The target was a bacterial VRR-NUC domain-containing protein.

Target sequence: MSEKEWMAQVLQLADLLGWLCYHTHDSRRSREGFPDLVLAKAGRRTIFAELKTETGATTPAQDRWIATLRAAGDRVFVWRPADLLEVAQTLRE

Starting antibody Fv, numbered sequentially along each chain: VH: EVQLVQSGAEVKKPGASVKVSCKASGYTFDDHLLYWVRQAPGQGLEWIGEIFPGFGLTNFNEKFKSRATLTVDTSTSTAYLELSSLRSEDTAVYYCARSYGEHYWGQGTLVTVSS VL: DIQMTQSPSSLSASVGDRVTITCKASQNILKLLAWFQQKPGKAPKGLIYSADILASGVPSRFSGSGSGTDFTLTISSLQPEDFATYYCQQNLFTPWTFGQGTKVEIK

The predicted pose of the binder on its target:
């Protein structure tokens, strides 16, 4: 599954479950390594998600952003296609 | 208050293309996924694909991927489905829908493919 | 693709009857299931989403239940306007797939 196809599946699921979705894919206008998605829903804690193929690695810039956001108390995930059920459970909670 | 209003019925010959429009109102068009479904006469429902207008991101049922194109015009809040290389089995009512929580559907567009 | 199997394919019922329609998924879909009502010549109308959440403006006689692979739509007291075809849809896995439909007819 390509990263584009995986992104479409995650966005579809988030939209279906009532989350407002922000996608950061214009890298010319975004800080290097910032998570691919920001998901928001009233009454729920905001989610930051980095999307990868099954074998794709996070970069050092991505790792820094993930660690910093987690240290600030935010929910940050690295989601791969094998995580689909866990993604759905998280978005339903 | 959410409304999806589709273009009128079409009659096409095999091998032609059809382009169905879906004009959205009552919500922020760019923020939410819009998907397409068809229903052949007397048959069930079949998911064709989806588009996120704000991202331009699409996903398709593999069955239609080679023949279907999904586009949007964000200035008019209108989505389009184009289906090419039409065959008689493409005769169906085509629906657009939005599924942000609740599902809202357009009124449907009958496309008839006959020689 | 995920196969969705509805039971029964059709039923006859009287006004006031309790009606139960079931939907079985070929694999675990959590609670990512919607129910739709369709009357002849009309677009489907959303009744229930996330297996058990009633859509706005839908009468409370409609309810949904289930998770995993087995799901149920219940109409507690059938009304004249409820004679229609009902479809389930799984929306966890692409392509989204629908059950074959259950036609509810007047007895």

All structures and binding effects here were inferred by computation, not observed.

Taken alone, the heavy-chain Y100R candidate was predicted to bind far less tightly than the parent sequence. In CDR-H3, Tyr100 had packed against target Asp15, Gly18 and Trp19 and hydrogen-bonded to the Gly18 backbone. With arginine, no reliable pose emerged. A flat ring probably suited this surface better than a flexible, charged chain, even beside an aspartate.

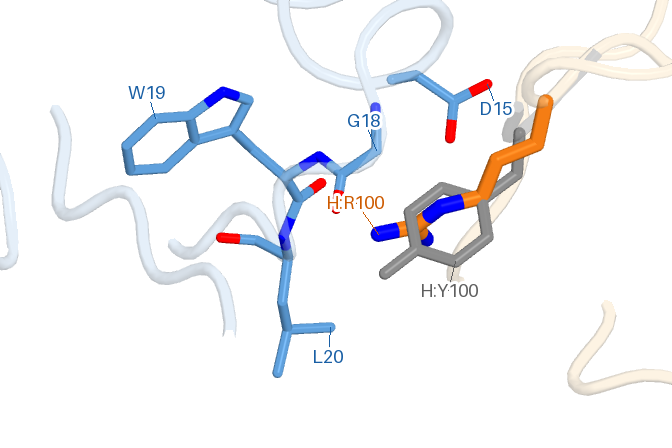
Heavy-chain Y100R with target Asp15, Gly18, Trp19 and Leu20, showing the old side chain in gray, the new in orange and target residues in blue. Only one of the repeated predictions is pictured each time, with dashes for its possible hydrogen bonds; the description keeps to bonds found in a majority of the models.

The light-chain L30A candidate's modelled grip was about the same as before. Leu30 in CDR-L1 had rested on Leu85, Ala88 and Gln89 of a target helix, whereas alanine only grazed Leu85. Light-chain Ser50 and Asp52 gained polar contacts with target Arg92, perhaps offsetting the loss.

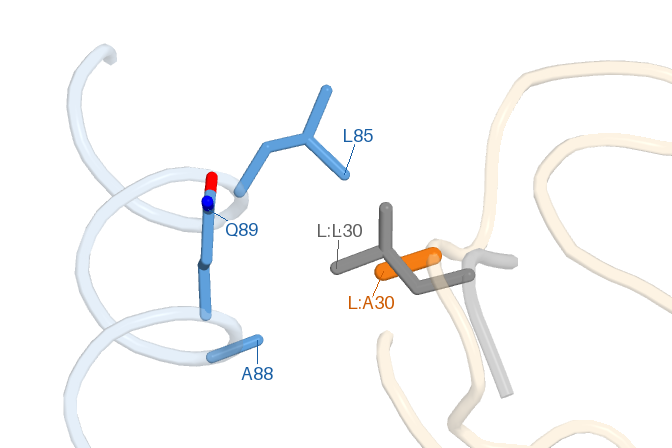
Light-chain L30A with target Leu85, Ala88 and Gln89.

For heavy-chain T58K, predicted binding was essentially unchanged. Both threonine and lysine at this CDR-H2 position only brushed target Ala8, and the added charge found no target partner.

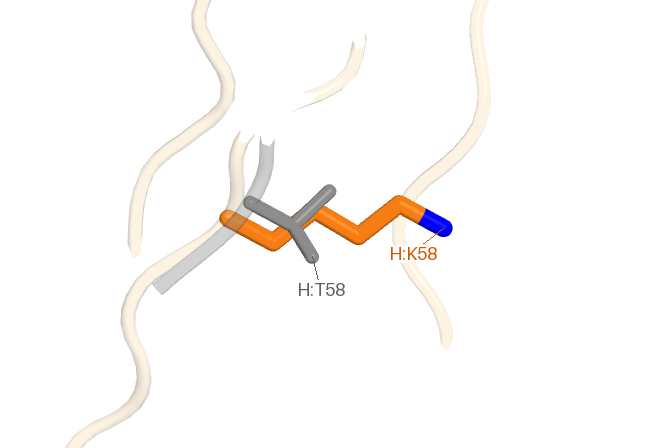
Heavy-chain T58K, with no target residue near enough to draw.

In the light-chain N91V candidate, the computed interaction was preserved. Valine packed on target Leu16 from CDR-L3 just as asparagine had, so a more hydrophobic side chain offered no evident advantage. The parent sequence remained the starting design.

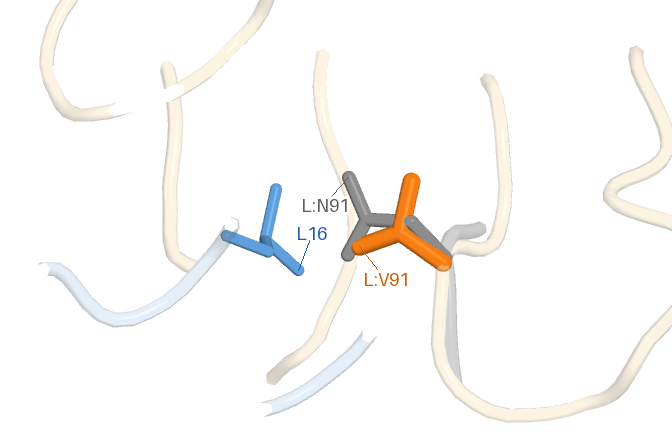
Light-chain N91V with target Leu16.

Taken alone, light-chain T94N was predicted to bind more tightly than the parent sequence. Thr94 in CDR-L3 had hydrogen-bonded to target Gln9; asparagine bonded instead to Gln12, a helical turn away, which its longer amide side chain may have reached more comfortably. Light-chain Ser50 and Asp52 also engaged target Arg92, though they had done so in L30A without net benefit. T94N was carried forward.

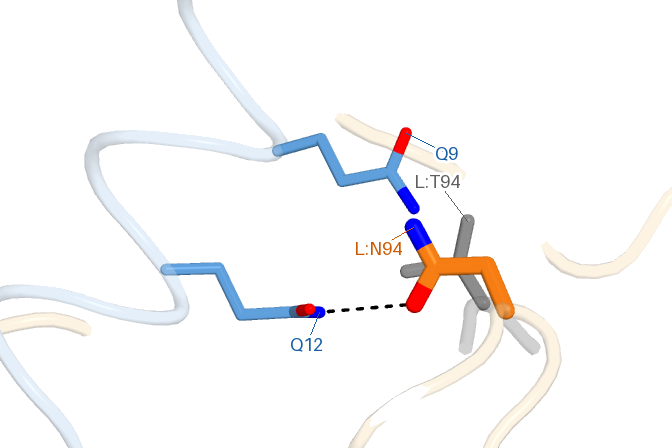
Light-chain T94N with target Gln9 and Gln12.

The light-chain K31F candidate's modelled grip was tighter than before. Lys31 in CDR-L1 had lain against target Arg92, pairing two positive charges. Phenylalanine kept that packing and extended it to target Leu17 and Ala88. Its broad, uncharged ring likely covered this patch well enough to outweigh losing the Arg92 contacts of light-chain Ser50 and Asp52. K31F joined the parent sequence.

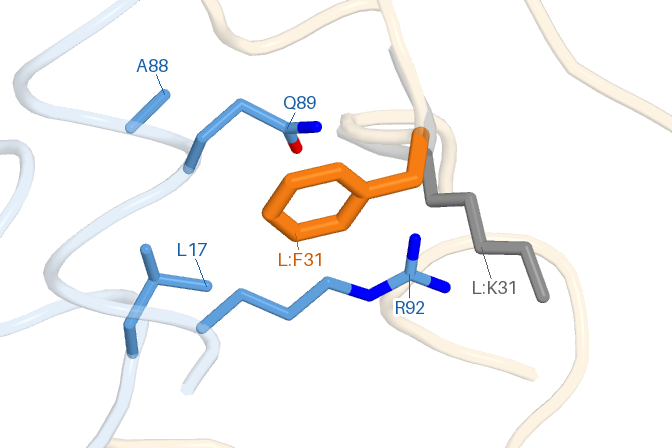
Light-chain K31F with target Leu17, Ala88, Gln89 and Arg92.

For heavy-chain G54V + light-chain D52Y, predicted binding stayed level with the parent sequence. Neither glycine nor valine made steady target contact from CDR-H2, and tyrosine in CDR-L2 only skimmed target Arg92, as aspartate had. The added bulk apparently stayed outside the interface, and neither replacement was kept.

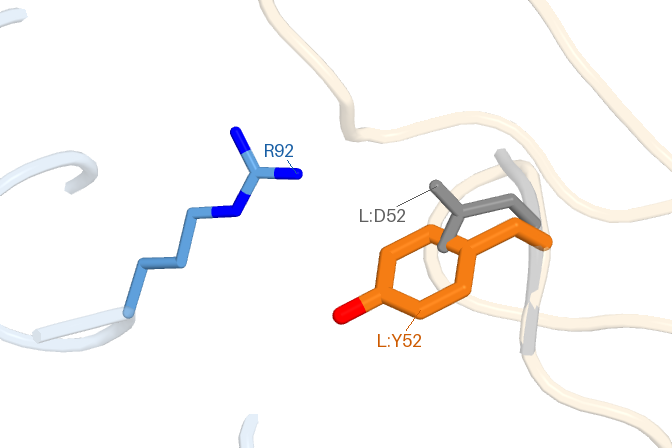
Light-chain D52Y with target Arg92.

In the heavy-chain G101A candidate, the computed interaction held about steady. This CDR-H3 residue kept its backbone hydrogen bond to the backbone of target Leu16, and the added methyl group gained no packing.

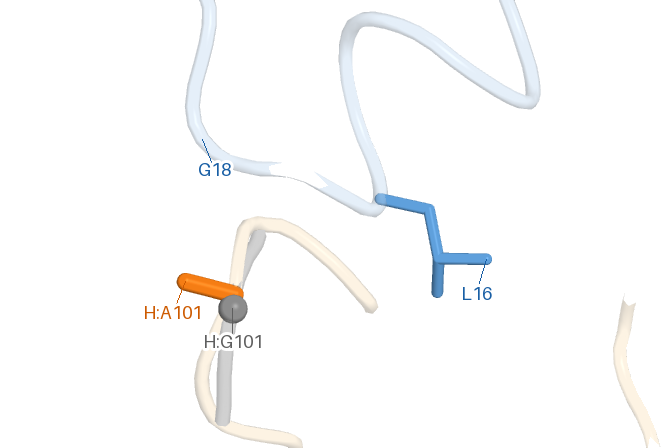
Heavy-chain G101A with target Leu16 and Gly18.

Taken alone, light-chain L30I was expected to bind about as tightly as the parent sequence. Isoleucine retained target Leu85 but gave up Gln89, which light-chain Phe31 picked up, while light-chain Asp52 regained its salt bridge to target Arg92. As with alanine, the site seemed forgiving.

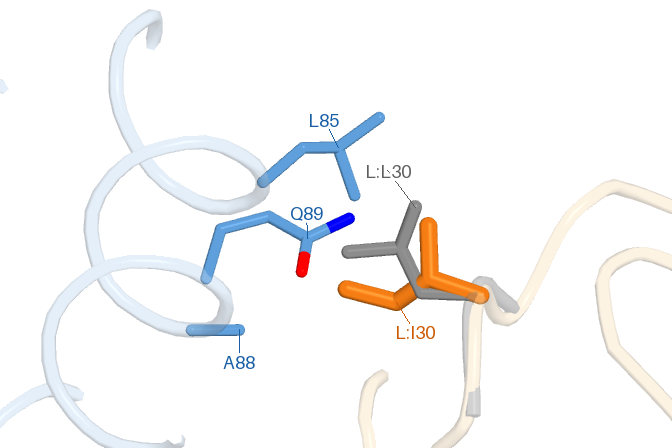
Light-chain L30I with target Leu85, Ala88 and Gln89.

The heavy-chain L33P candidate's modelled grip was no tighter or looser than before. Leu33 in CDR-H1 had packed on target Gln12 and Asp15 and made a backbone hydrogen bond to Asp15. Proline, which has no backbone NH, kept only the Asp15 packing. Heavy-chain Phe52 gained target Ala8 while heavy-chain Phe55 lost target Cys21, leaving no clear explanation for the tolerance.

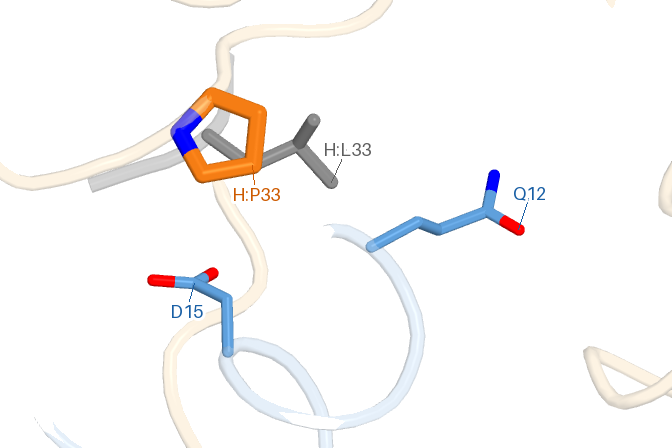
Heavy-chain L33P with target Gln12 and Asp15.

For light-chain F31L, predicted binding deteriorated sharply relative to the parent sequence. Leucine still touched target Arg92 but lost Leu17 and Ala88. Like the original lysine, it failed to span the patch, suggesting that phenylalanine's value lay in its size and flat shape, beyond simply removing a charge. Phe31 stayed.

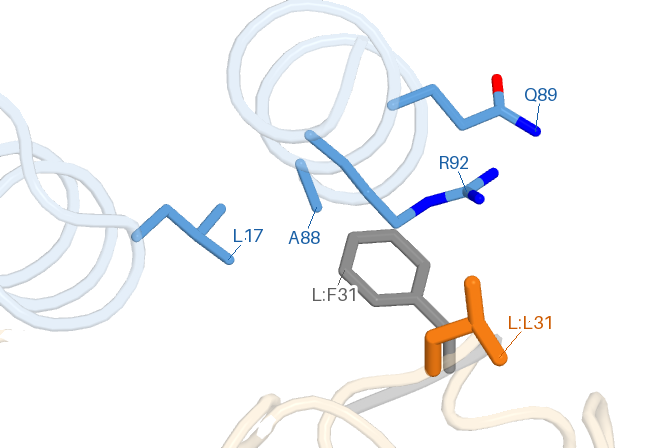
Light-chain F31L with target Leu17, Ala88, Gln89 and Arg92.

In the heavy-chain F52A candidate, the computed interaction was largely preserved. Phe52 in CDR-H2 had packed on target Leu11 and Asp15, whereas alanine made no lasting contact. Heavy-chain Asn59 newly packed on target Ala8 and hydrogen-bonded to its backbone, possibly compensating for the missing ring. The replacement was not kept.

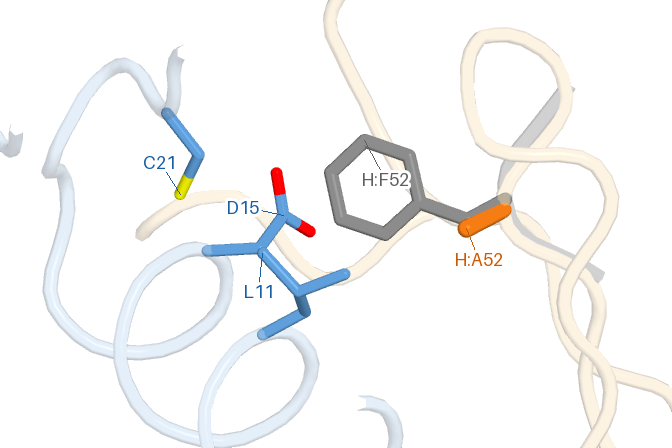
Heavy-chain F52A with target Leu11, Asp15 and Cys21.

Taken together, heavy-chain L33I + G101L were predicted to bind more tightly than the parent sequence. Ile33 reproduced leucine's contacts with target Gln12 and Asp15. Leu101 kept the backbone bond to target Leu16 and added packing on Leu17 and Gly18, which neither glycine nor alanine had achieved. Meanwhile, heavy-chain Tyr100 lost its hydrogen bond to target Gly18 and its packing on Trp19, and light-chain Leu92 lost target Leu85. The longer reach at position 101 was a plausible source of the gain, but neither replacement was tested alone. Both were carried forward.

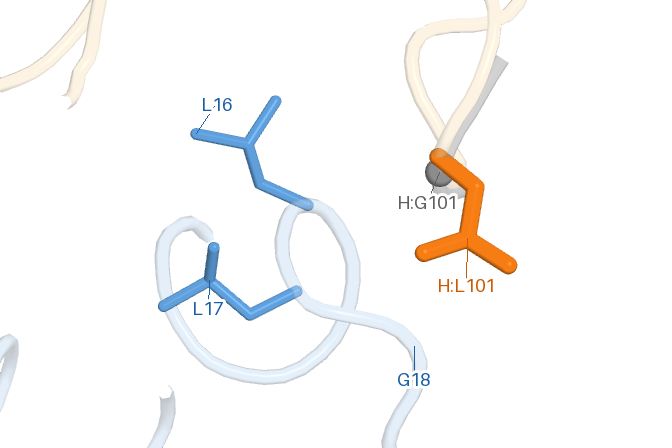
Heavy-chain G101L with target Leu16, Leu17 and Gly18.

The light-chain L92E candidate's modelled grip was much looser than before. Leu92 in CDR-L3 had nestled against target Leu13 and Leu84. With glutamate, the antibody took a different pose, in which the new residue only grazed target Leu11 and Asp15. Burying a carboxylate among leucines was probably too costly, and Leu92 was retained.

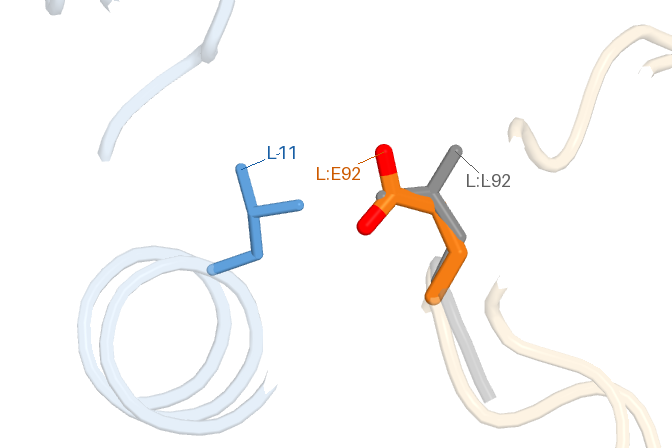
Light-chain L92E with target Leu11, the old binder laid onto the new pose.

For light-chain N28D, predicted binding was about the same as for the parent sequence. Asn28 in CDR-L1 had only brushed target Leu85, and aspartate made no steady contact, so little seemed to depend on this peripheral position. It was not kept.

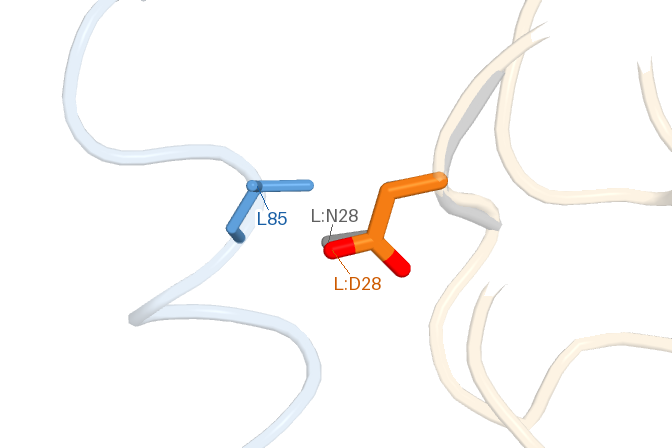
Light-chain N28D with target Leu85.

The best design overall carried heavy-chain L33I + G101L and light-chain K31F + T94N. It was predicted to bind far better than the starting design, with a confidently modelled interface.

Final sequence: VH: EVQLVQSGAEVKKPGASVKVSCKASGYTFDDHILYWVRQAPGQGLEWIGEIFPGFGLTNFNEKFKSRATLTVDTSTSTAYLELSSLRSEDTAVYYCARSYLEHYWGQGTLVTVSS VL: DIQMTQSPSSLSASVGDRVTITCKASQNILFLLAWFQQKPGKAPKGLIYSADILASGVPSRFSGSGSGTDFTLTISSLQPEDFATYYCQQNLFNPWTFGQGTKVEIK

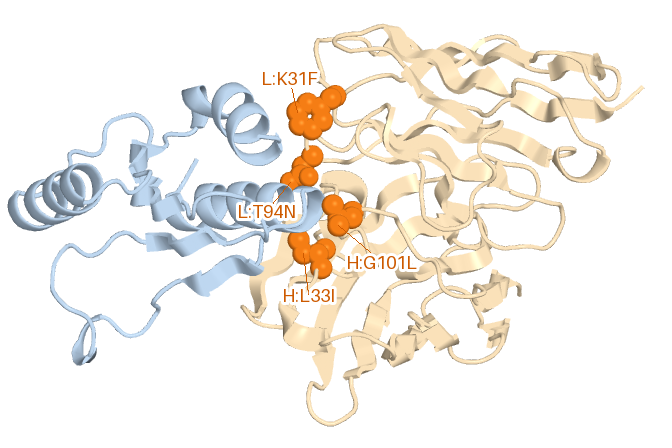
The whole final complex, with the target in pale blue, the binder in pale orange and side chains that differ from the start as orange spheres.

The predictions favored nonpolar coverage of the target's leucine-rich helices and the adjoining loop. That meant a broad aromatic ring at light-chain 31 across target Leu17, Ala88 and Arg92, a hydrophobic residue at light-chain 92 against target Leu13 and Leu84, and tyrosine at heavy-chain 100 over target Asp15 and Gly18. Leucine at heavy-chain 101, reaching target Leu17 and Gly18, was favored in combination with isoleucine at heavy-chain 33. Among polar contacts, they favored asparagine at light-chain 94 bonded to target Gln12, while heavy-chain His32 and the heavy-chain Ile33 backbone held target Asp15. Light-chain 28, 30 and 91 and heavy-chain 52 and 58 tolerated the replacements tried without predicted gain. The choices to avoid were arginine at heavy-chain 100, glutamate at light-chain 92, and leucine or lysine in place of the ring at light-chain 31.